Interviewer: The target is a putative restriction endonuclease domain-containing protein from an unclassified Sphingomonas: MNRPATLPSPESFKARFTASEFLRMAEVGAFEGMTVELVGGELERLNPPQTAHAGRQAMVVGQLWAIFASSEVRVMGEVGLELADDMILSCDAALLNGPVAAGRLARPEELRLVVEIAETTRLRDLGMKRIAYAMAGVPVYWVVDGPMAVTHVHAEPMRGDYRRVVTIPFGEPVPVPGSERTIVIA

The starting design is a 68-residue minibinder: SEMSEEERMKEYLKEAEKLKKEFDEIMEKYFKGEIDFEEFEKEMIKFFKKLMKILWKFFGYSFNRRRR

A model of the two together, with the target as the first chain:
């Protein structure tokens, strides 16, 4: 008699969480004092950002906010995004097509732009996060690459990645989705 | 006590206009070379904290927990 083709189930396994389980943990303060993301059902804790990150984030959010301050387009900084049942990411800035109901995270169909300010997180922002945003259908994705002093503008999400990437040096105009205006990042 | 949605939006726009002027001044000083990048970062971080407080006050972005 041959052995079964499959291996026996383990007695234990690493926990994987859903978005709703993650949100319940956040609601009761389990992540207080931490920045935590849900990546494929696994919890990932991030290091605090550096000073250059904070200044550049403020510059980006401030300029985007100034463009849209009196419109229905919402500009948010440090916003949580529910991208899938097992994927919750935080981004440094976002443009939303309109108001989001209080008490829940923004979802992909509400997003016009997601921005990541990359200082020490470049590999994650250009790797896993880029794929996650593309898979979720986020129309435009910026990685503001501090070390390289450029902004990578990703567009046209298709089959789990972005088909178009334009790299714009700091100091040059970056087109803003849904506006004829630009911003300048330094 | 309780304000109508219309009254709350009017108050937001007044505060937003003041904050937008502050932002524009910081940006102008930096691009004119009146402050260096380090000073610019400090001013922008102060601005960002004000912006987040206003957005919380008027729109309630509960995911972003600032302090304990």
């Amino acid at each position: 008699m041959n052995r079964p083709a499959t291996l026996p189930s383990p007695e234990s396994f690493k926990a994987r969480f859903t978005a709703s389980e993650f949100l319940r943990m956040a609601e009761v303060g389990a992540f207080e004092g931490m920045t935590v993301e849900l990546v494929g059902g696994e919890l990932e804790r991030l290091n605090p950002p550096q000073t250059a990150h904070a200044g550049r984030q403020a510059m980006v959010v401030g300029q985007l906010w100034a463009i849209f301050a009196s419109s229905e387009v919402r500009v948010m900084g440090e916003v949580g995004l529910e991208l899938a049942d097992d994927m919750i990411l935080s981004c440094d800035a976002a443009l939303l097509n309109g108001p989001v109901a209080a008490g829940r995270l923004a979802r992909p169909e509400e997003l016009r732009l997601v921005v990541e300010i990359a200082e020490t997180t470049r590999l994650r922002d250009l790797g896993m996060k880029r794929i996650a945003y593309a898979m979720a259908g986020v129309p435009v994705y910026w990685v503001v690459d501090g070390p390289m002093a450029v902004t990578h503008v990703h567009a046209e999400p298709m089959r789990g990645d972005y088909r178009r990437v334009v790299t714009i040096p700091f100091g040059e105009p970056v087109p803003v989705p849904g506006s004829e205006r630009t911003i300048v990042i330094a | 006590s309780e304000m109508s949605e219309e009254e709350r939006m009017k108050e937001y726009l007044k505060e937003a206009e003041k904050l937008k002027k502050e932002f524009d001044e910081i940006m102008e000083k930096y691009f004119k070379g009146e402050i260096d990048f380090e000073e610019f970062e400090k001013e922008m971080i102060k601005f960002f904290k004000k912006l987040m407080k206003i957005l919380w006050k008027f729109f309630g972005y509960s995911f972003n927990r600032r302090r304990r």

How does it sit?

Designer: Its first two helices lie against a target helix, where binder Tyr12, Ala16, Leu19, Lys20, Phe47 and Leu51 gather around the target's Trp65. Further along, binder Phe63 reaches target Gly80 and Leu105. All structures and outcomes here are computed, not measured.

Interviewer: What does E41I do in the first round?

Designer: It is predicted to impair binding. Binder Glu41, in the second helix, only grazes target Thr51, Ala52 and Gly55. Isoleucine settles against Gly55, but that apparently does not repay the loss of a polar side chain.

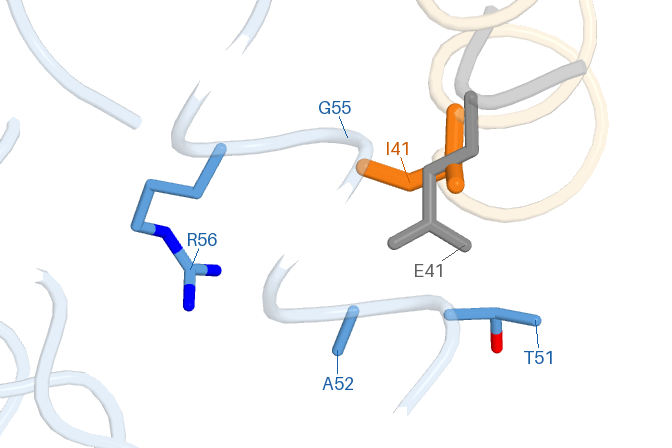
Binder mutation E41I, old side chain gray and new orange, with target Thr51, Ala52, Gly55 and Arg56 in blue. Dashes in these pictures mark polar contacts in a single prediction; the text follows the consensus of the predictions, so the two can differ.

Interviewer: And K20E, in the first helix?

Designer: The modelled interaction gets weaker. Lysine rests against target Trp65 and Ala66, while the glutamate variant cannot be placed reliably. Lysine's longer hydrocarbon stem probably suits that nonpolar surface better.

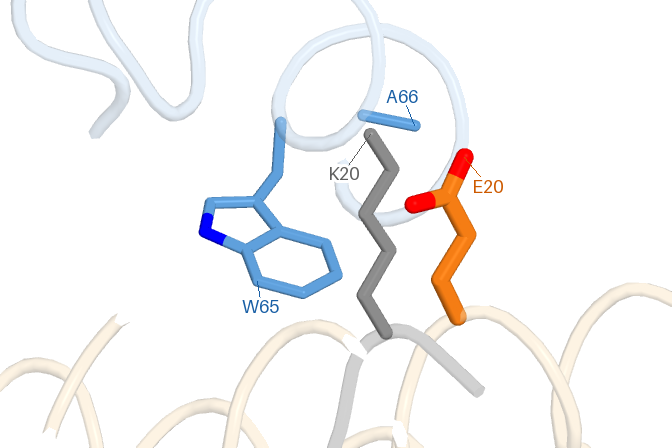
K20E beside target Trp65 and Ala66.

Interviewer: What about Y12D, E41K and F63I together?

Designer: They are predicted to destabilize the complex greatly, and the binder's position becomes uncertain. Tyr12's hydrogen bond to target Trp65 and Phe63's packing both depend on rings that are removed, and the charge at 41 is reversed. No single mutation can be blamed.

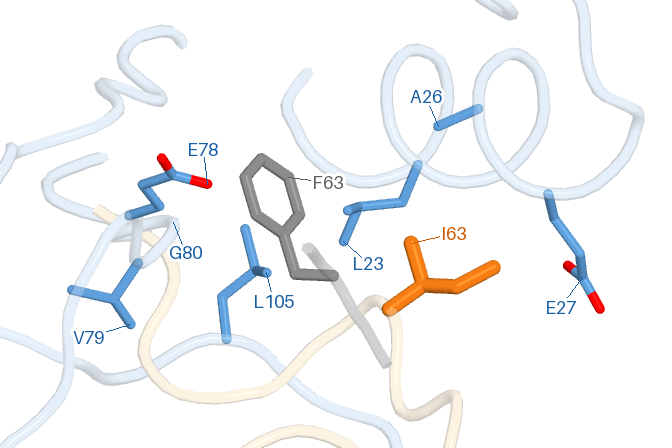
F63I, overlaid on the earlier pose, with target Leu23, Ala26, Gly80 and Leu105 among its neighbours.

Interviewer: How does L51W fare?

Designer: It is predicted to impair binding severely. Leucine in the second helix fits against target Trp65, whereas tryptophan yields no dependable arrangement. The bulky double ring likely overfills the space.

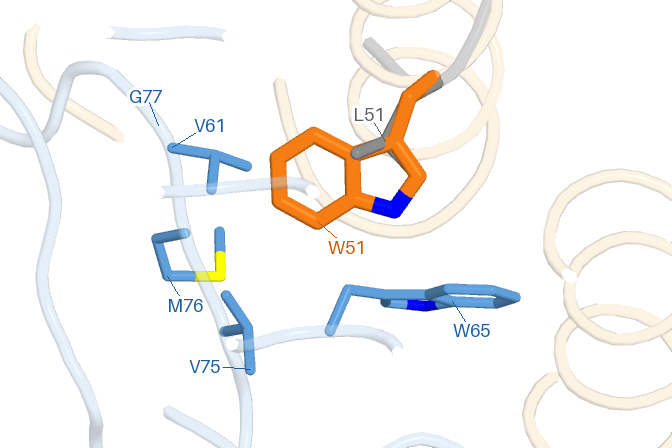
L51W near target Val61, Trp65 and Met76.

Interviewer: And the combination of M9E, F48Y and S62G?

Designer: The modelled interaction gets much stronger, making this the running best. Tyr48 keeps phenylalanine's packing against target Gln57, Ala58 and Val61, and adds hydrogen bonds to Gln57 and Glu78. Binder position 9 stays out of contact, the new glycine skims target Gly103 and Arg104, and binder Phe47 loses target Gly62. The tyrosine hydroxyl is a plausible cause, but is not tested alone.

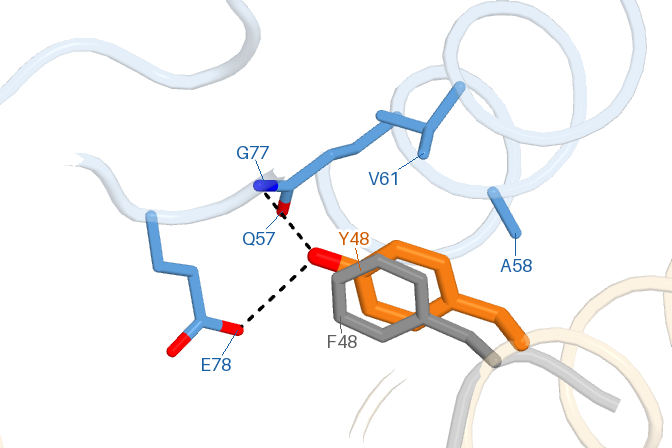
F48Y with target Gln57, Ala58, Val61, Gly77 and Glu78.

Interviewer: What happens with F63Y, in the third helix?

Designer: Predicted binding is essentially unchanged, so phenylalanine stays. Tyrosine keeps the contact with target Leu105 and adds Leu23 and Ala26, to no evident benefit.

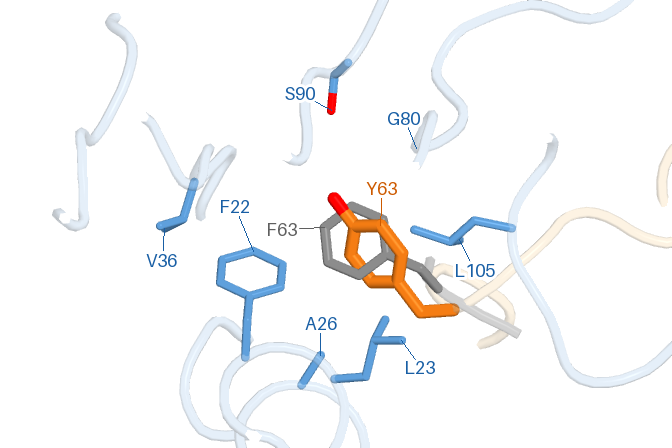
F63Y near target Phe22, Leu23, Ala26 and Leu105.

Interviewer: What about E41N, L55V and F63E?

Designer: Together they are predicted to destabilize the complex sharply, and the binder shifts. Asn41 adds target Thr51 to its Gly55 contact, but Val55 loses target Met76, Glu63 loses target Leu105, and binder Phe47 leaves target Trp65. Lost hydrophobic packing may outweigh the contacts gained elsewhere, though the mutations cannot be separated.

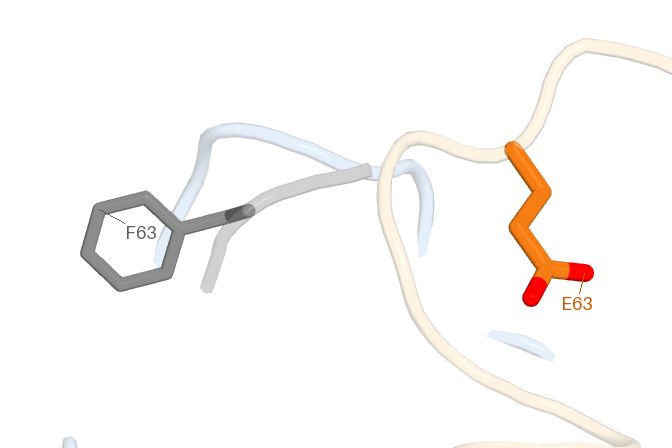
F63E, with the old binder overlaid on the new pose and no target residue close enough to draw.

Interviewer: And F59M, at the end of the second helix?

Designer: The modelled interaction weakens. Both side chains lie against target Arg74, and binder Phe47 even regains target Gly62, so the contacts do not explain it. Perhaps a flat ring suits arginine better than a flexible chain.

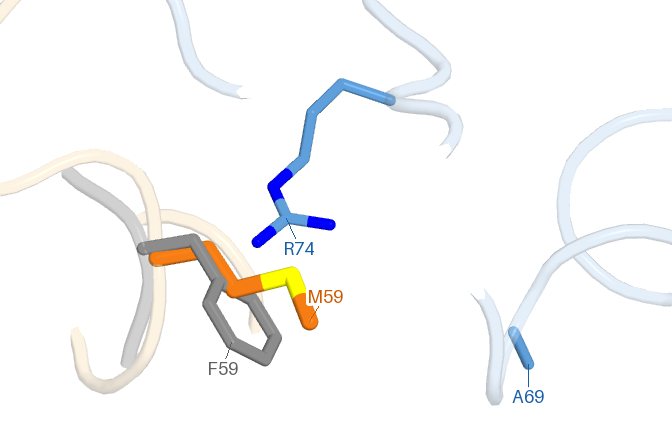
F59M near target Ala69 and Arg74, with the old binder overlaid on the new pose.

Interviewer: How do E41M, L55A and R67K turn out?

Designer: The set is predicted to impair binding heavily, with no trustworthy placement. Beforehand, Glu41 touches target Gly55, Leu55 covers target Met76, and Arg67 has no stable partner. Shortening Leu55 again is a suspect, but an unproven one.

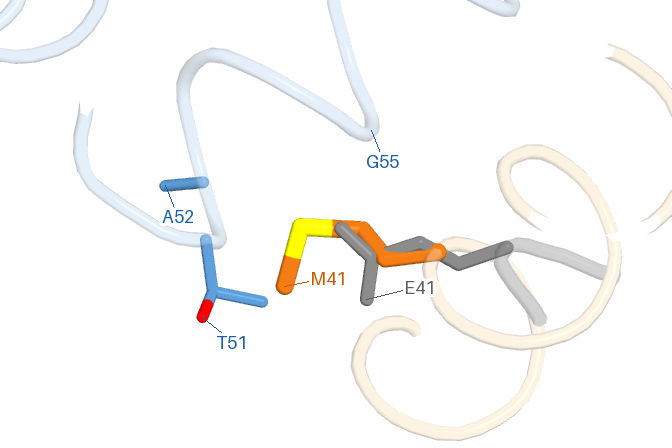
E41M with target Thr51, Ala52 and Gly55.

Interviewer: What does R66E do, near the binder's tail?

Designer: The modelled interaction holds about level, and the mutation is dropped. Arginine has no lasting contact and glutamate merely brushes target Ala26, so charge seems unimportant here.

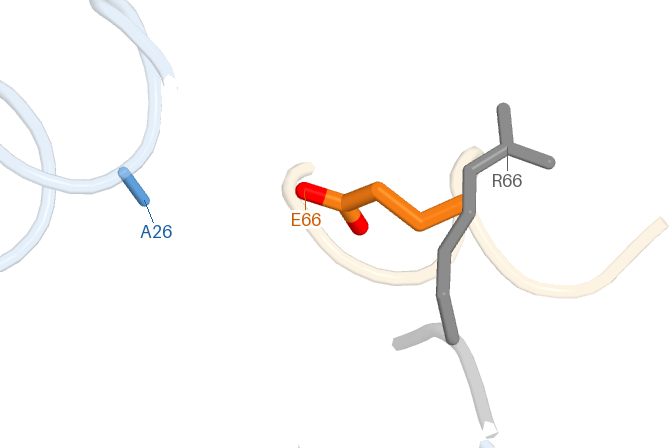
R66E near target Ala26, with the old binder overlaid on the new pose.

Interviewer: And next door, R67F?

Designer: It is predicted to stabilize the complex and joins the running best. Where arginine has no steady partner, phenylalanine reaches target Phe22 and Ile88, plausibly covering a hydrophobic patch.

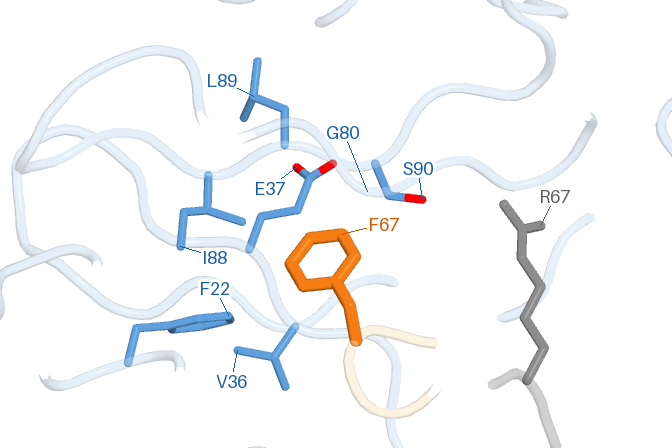
R67F near target Phe22, Val36 and Ile88, with the old binder overlaid on the new pose.

Interviewer: What about F40Y, in the second helix?

Designer: It is predicted to improve binding, so it is carried forward. Either ring rests on target Met59, and the hydroxyl shows no hydrogen bond to the target. Elsewhere, binder Tyr61 gains target Leu96 and Val100, and binder Phe63 gains target Phe22, so the benefit may be indirect.

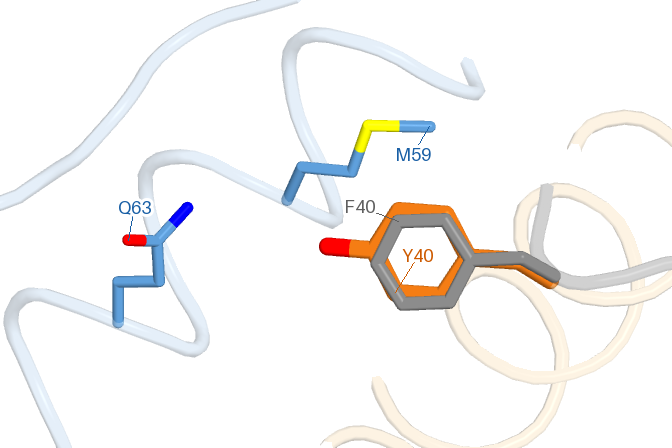
F40Y with target Met59 and Gln63.

Interviewer: How does a round with K57R, F63Y and R66K go?

Designer: Predicted binding hardly moves, and the running best stands. Binder position 57 stays out of contact, and position 66 loses a faint touch on target Glu27. Tyr63 gives up target Phe22, Ala26 and Leu105 and only grazes Gly77 and Glu78.

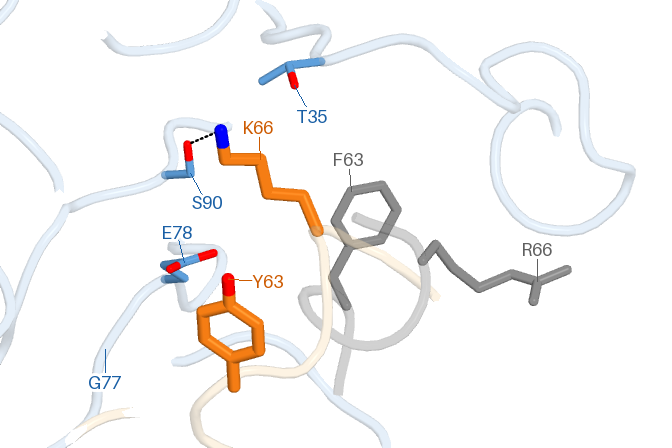
F63Y and R66K with target Thr35, Gly77, Glu78 and Ser90, the old binder overlaid on the new pose.

Interviewer: And F63Y alone on this running best?

Designer: The modelled interaction is about as strong, so it is not kept. The ring trades phenylalanine's partners for target Val79. Binder Tyr61 loses target Met76, Leu96 and Val100, while binder Phe67 picks up target Phe22. This end seems to have several comparable arrangements.

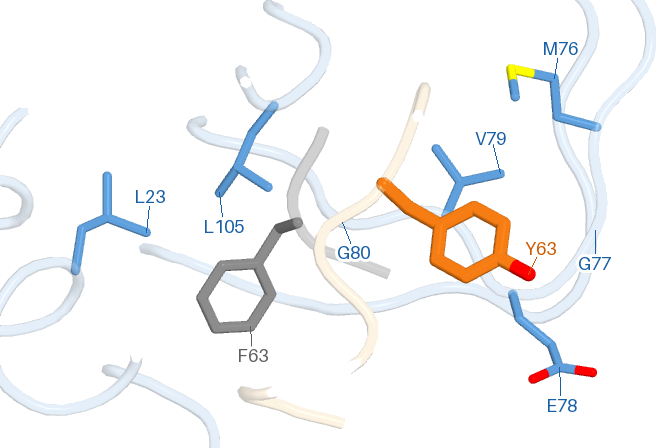
F63Y near target Leu23, Met76, Val79 and Leu105.

Interviewer: What about R66K by itself?

Designer: It makes no real difference to predicted binding, and arginine stays. Lysine lies against target Ala26 and Glu27, where arginine barely reaches Glu27. Binder Asn64 gains target Val79 and a hydrogen bond to the Gly80 backbone, and binder Phe67 replaces Phe63 on target Phe22, without net gain.

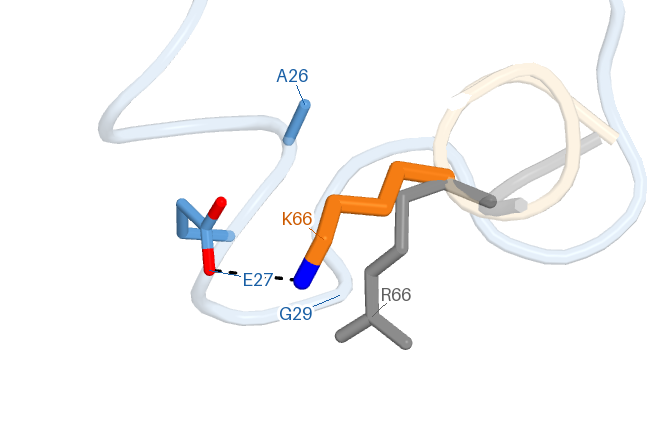
R66K with target Ala26, Glu27 and Gly29.

Interviewer: And F47I, in the second helix?

Designer: It is predicted to destabilize the complex. Phenylalanine leans on target Trp65, which the shorter isoleucine apparently cannot reach, and binder Met44 loses target Ala58. New contacts, including a salt bridge from binder Glu9 to target Arg74, do not appear to compensate.

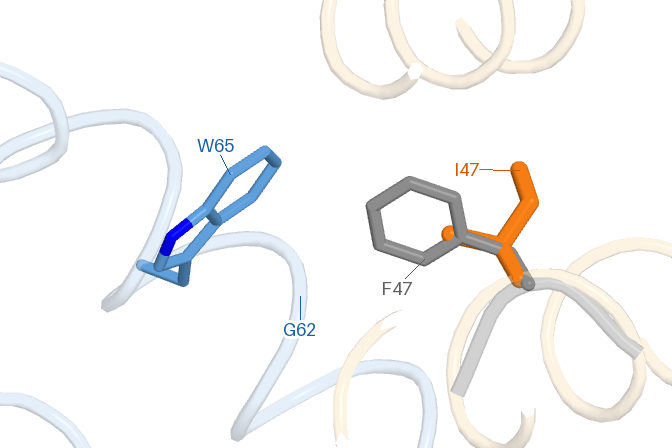
F47I with target Gly62 and Trp65.

Interviewer: Which design comes out best overall?

Designer: The one carrying M9E, F40Y, F48Y, S62G and R67F. It is predicted to bind far more strongly than the start, with a confidently modelled interface. Its sequence is: SEMSEEEREKEYLKEAEKLKKEFDEIMEKYFKGEIDFEEYEKEMIKFYKKLMKILWKFFGYGFNRRFR

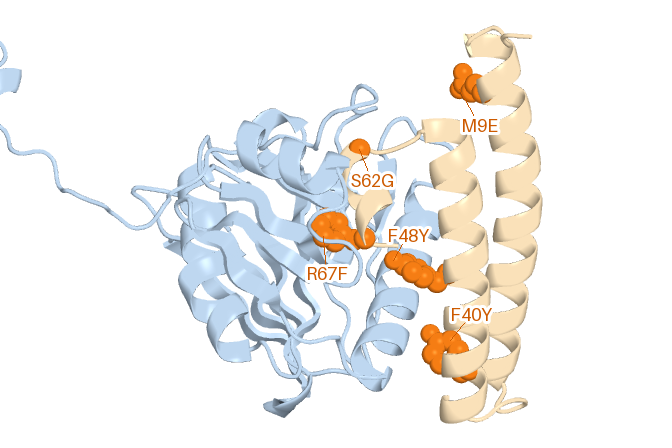
The final complex, target pale blue and binder pale orange, with side chains that differ from the start as orange spheres.

Interviewer: So what does this target want from a binder?

Designer: The predictions favor close packing around target Trp65: aromatic Phe47, medium-sized Leu51 and long-stemmed Lys20, with Tyr12 supplying a hydrogen bond. They favor tyrosine at binder position 40, against target Met59, and probably at 48, where it meets target Gln57 and Glu78. Binder Phe59 suits target Arg74, and Leu55 seems worth keeping over target Met76.

In the tail, binder position 63 accepts phenylalanine or tyrosine, and 66 tolerates either charge. Phenylalanine is favored at 67, although its contacts come and go and are not steady in the final model.

The predictions argue against tryptophan at binder position 51, glutamate at 20, and giving up the ring at 47 or 59. Glu41 is best left alone, since every variant replacing it fares worse, though only isoleucine is tested singly.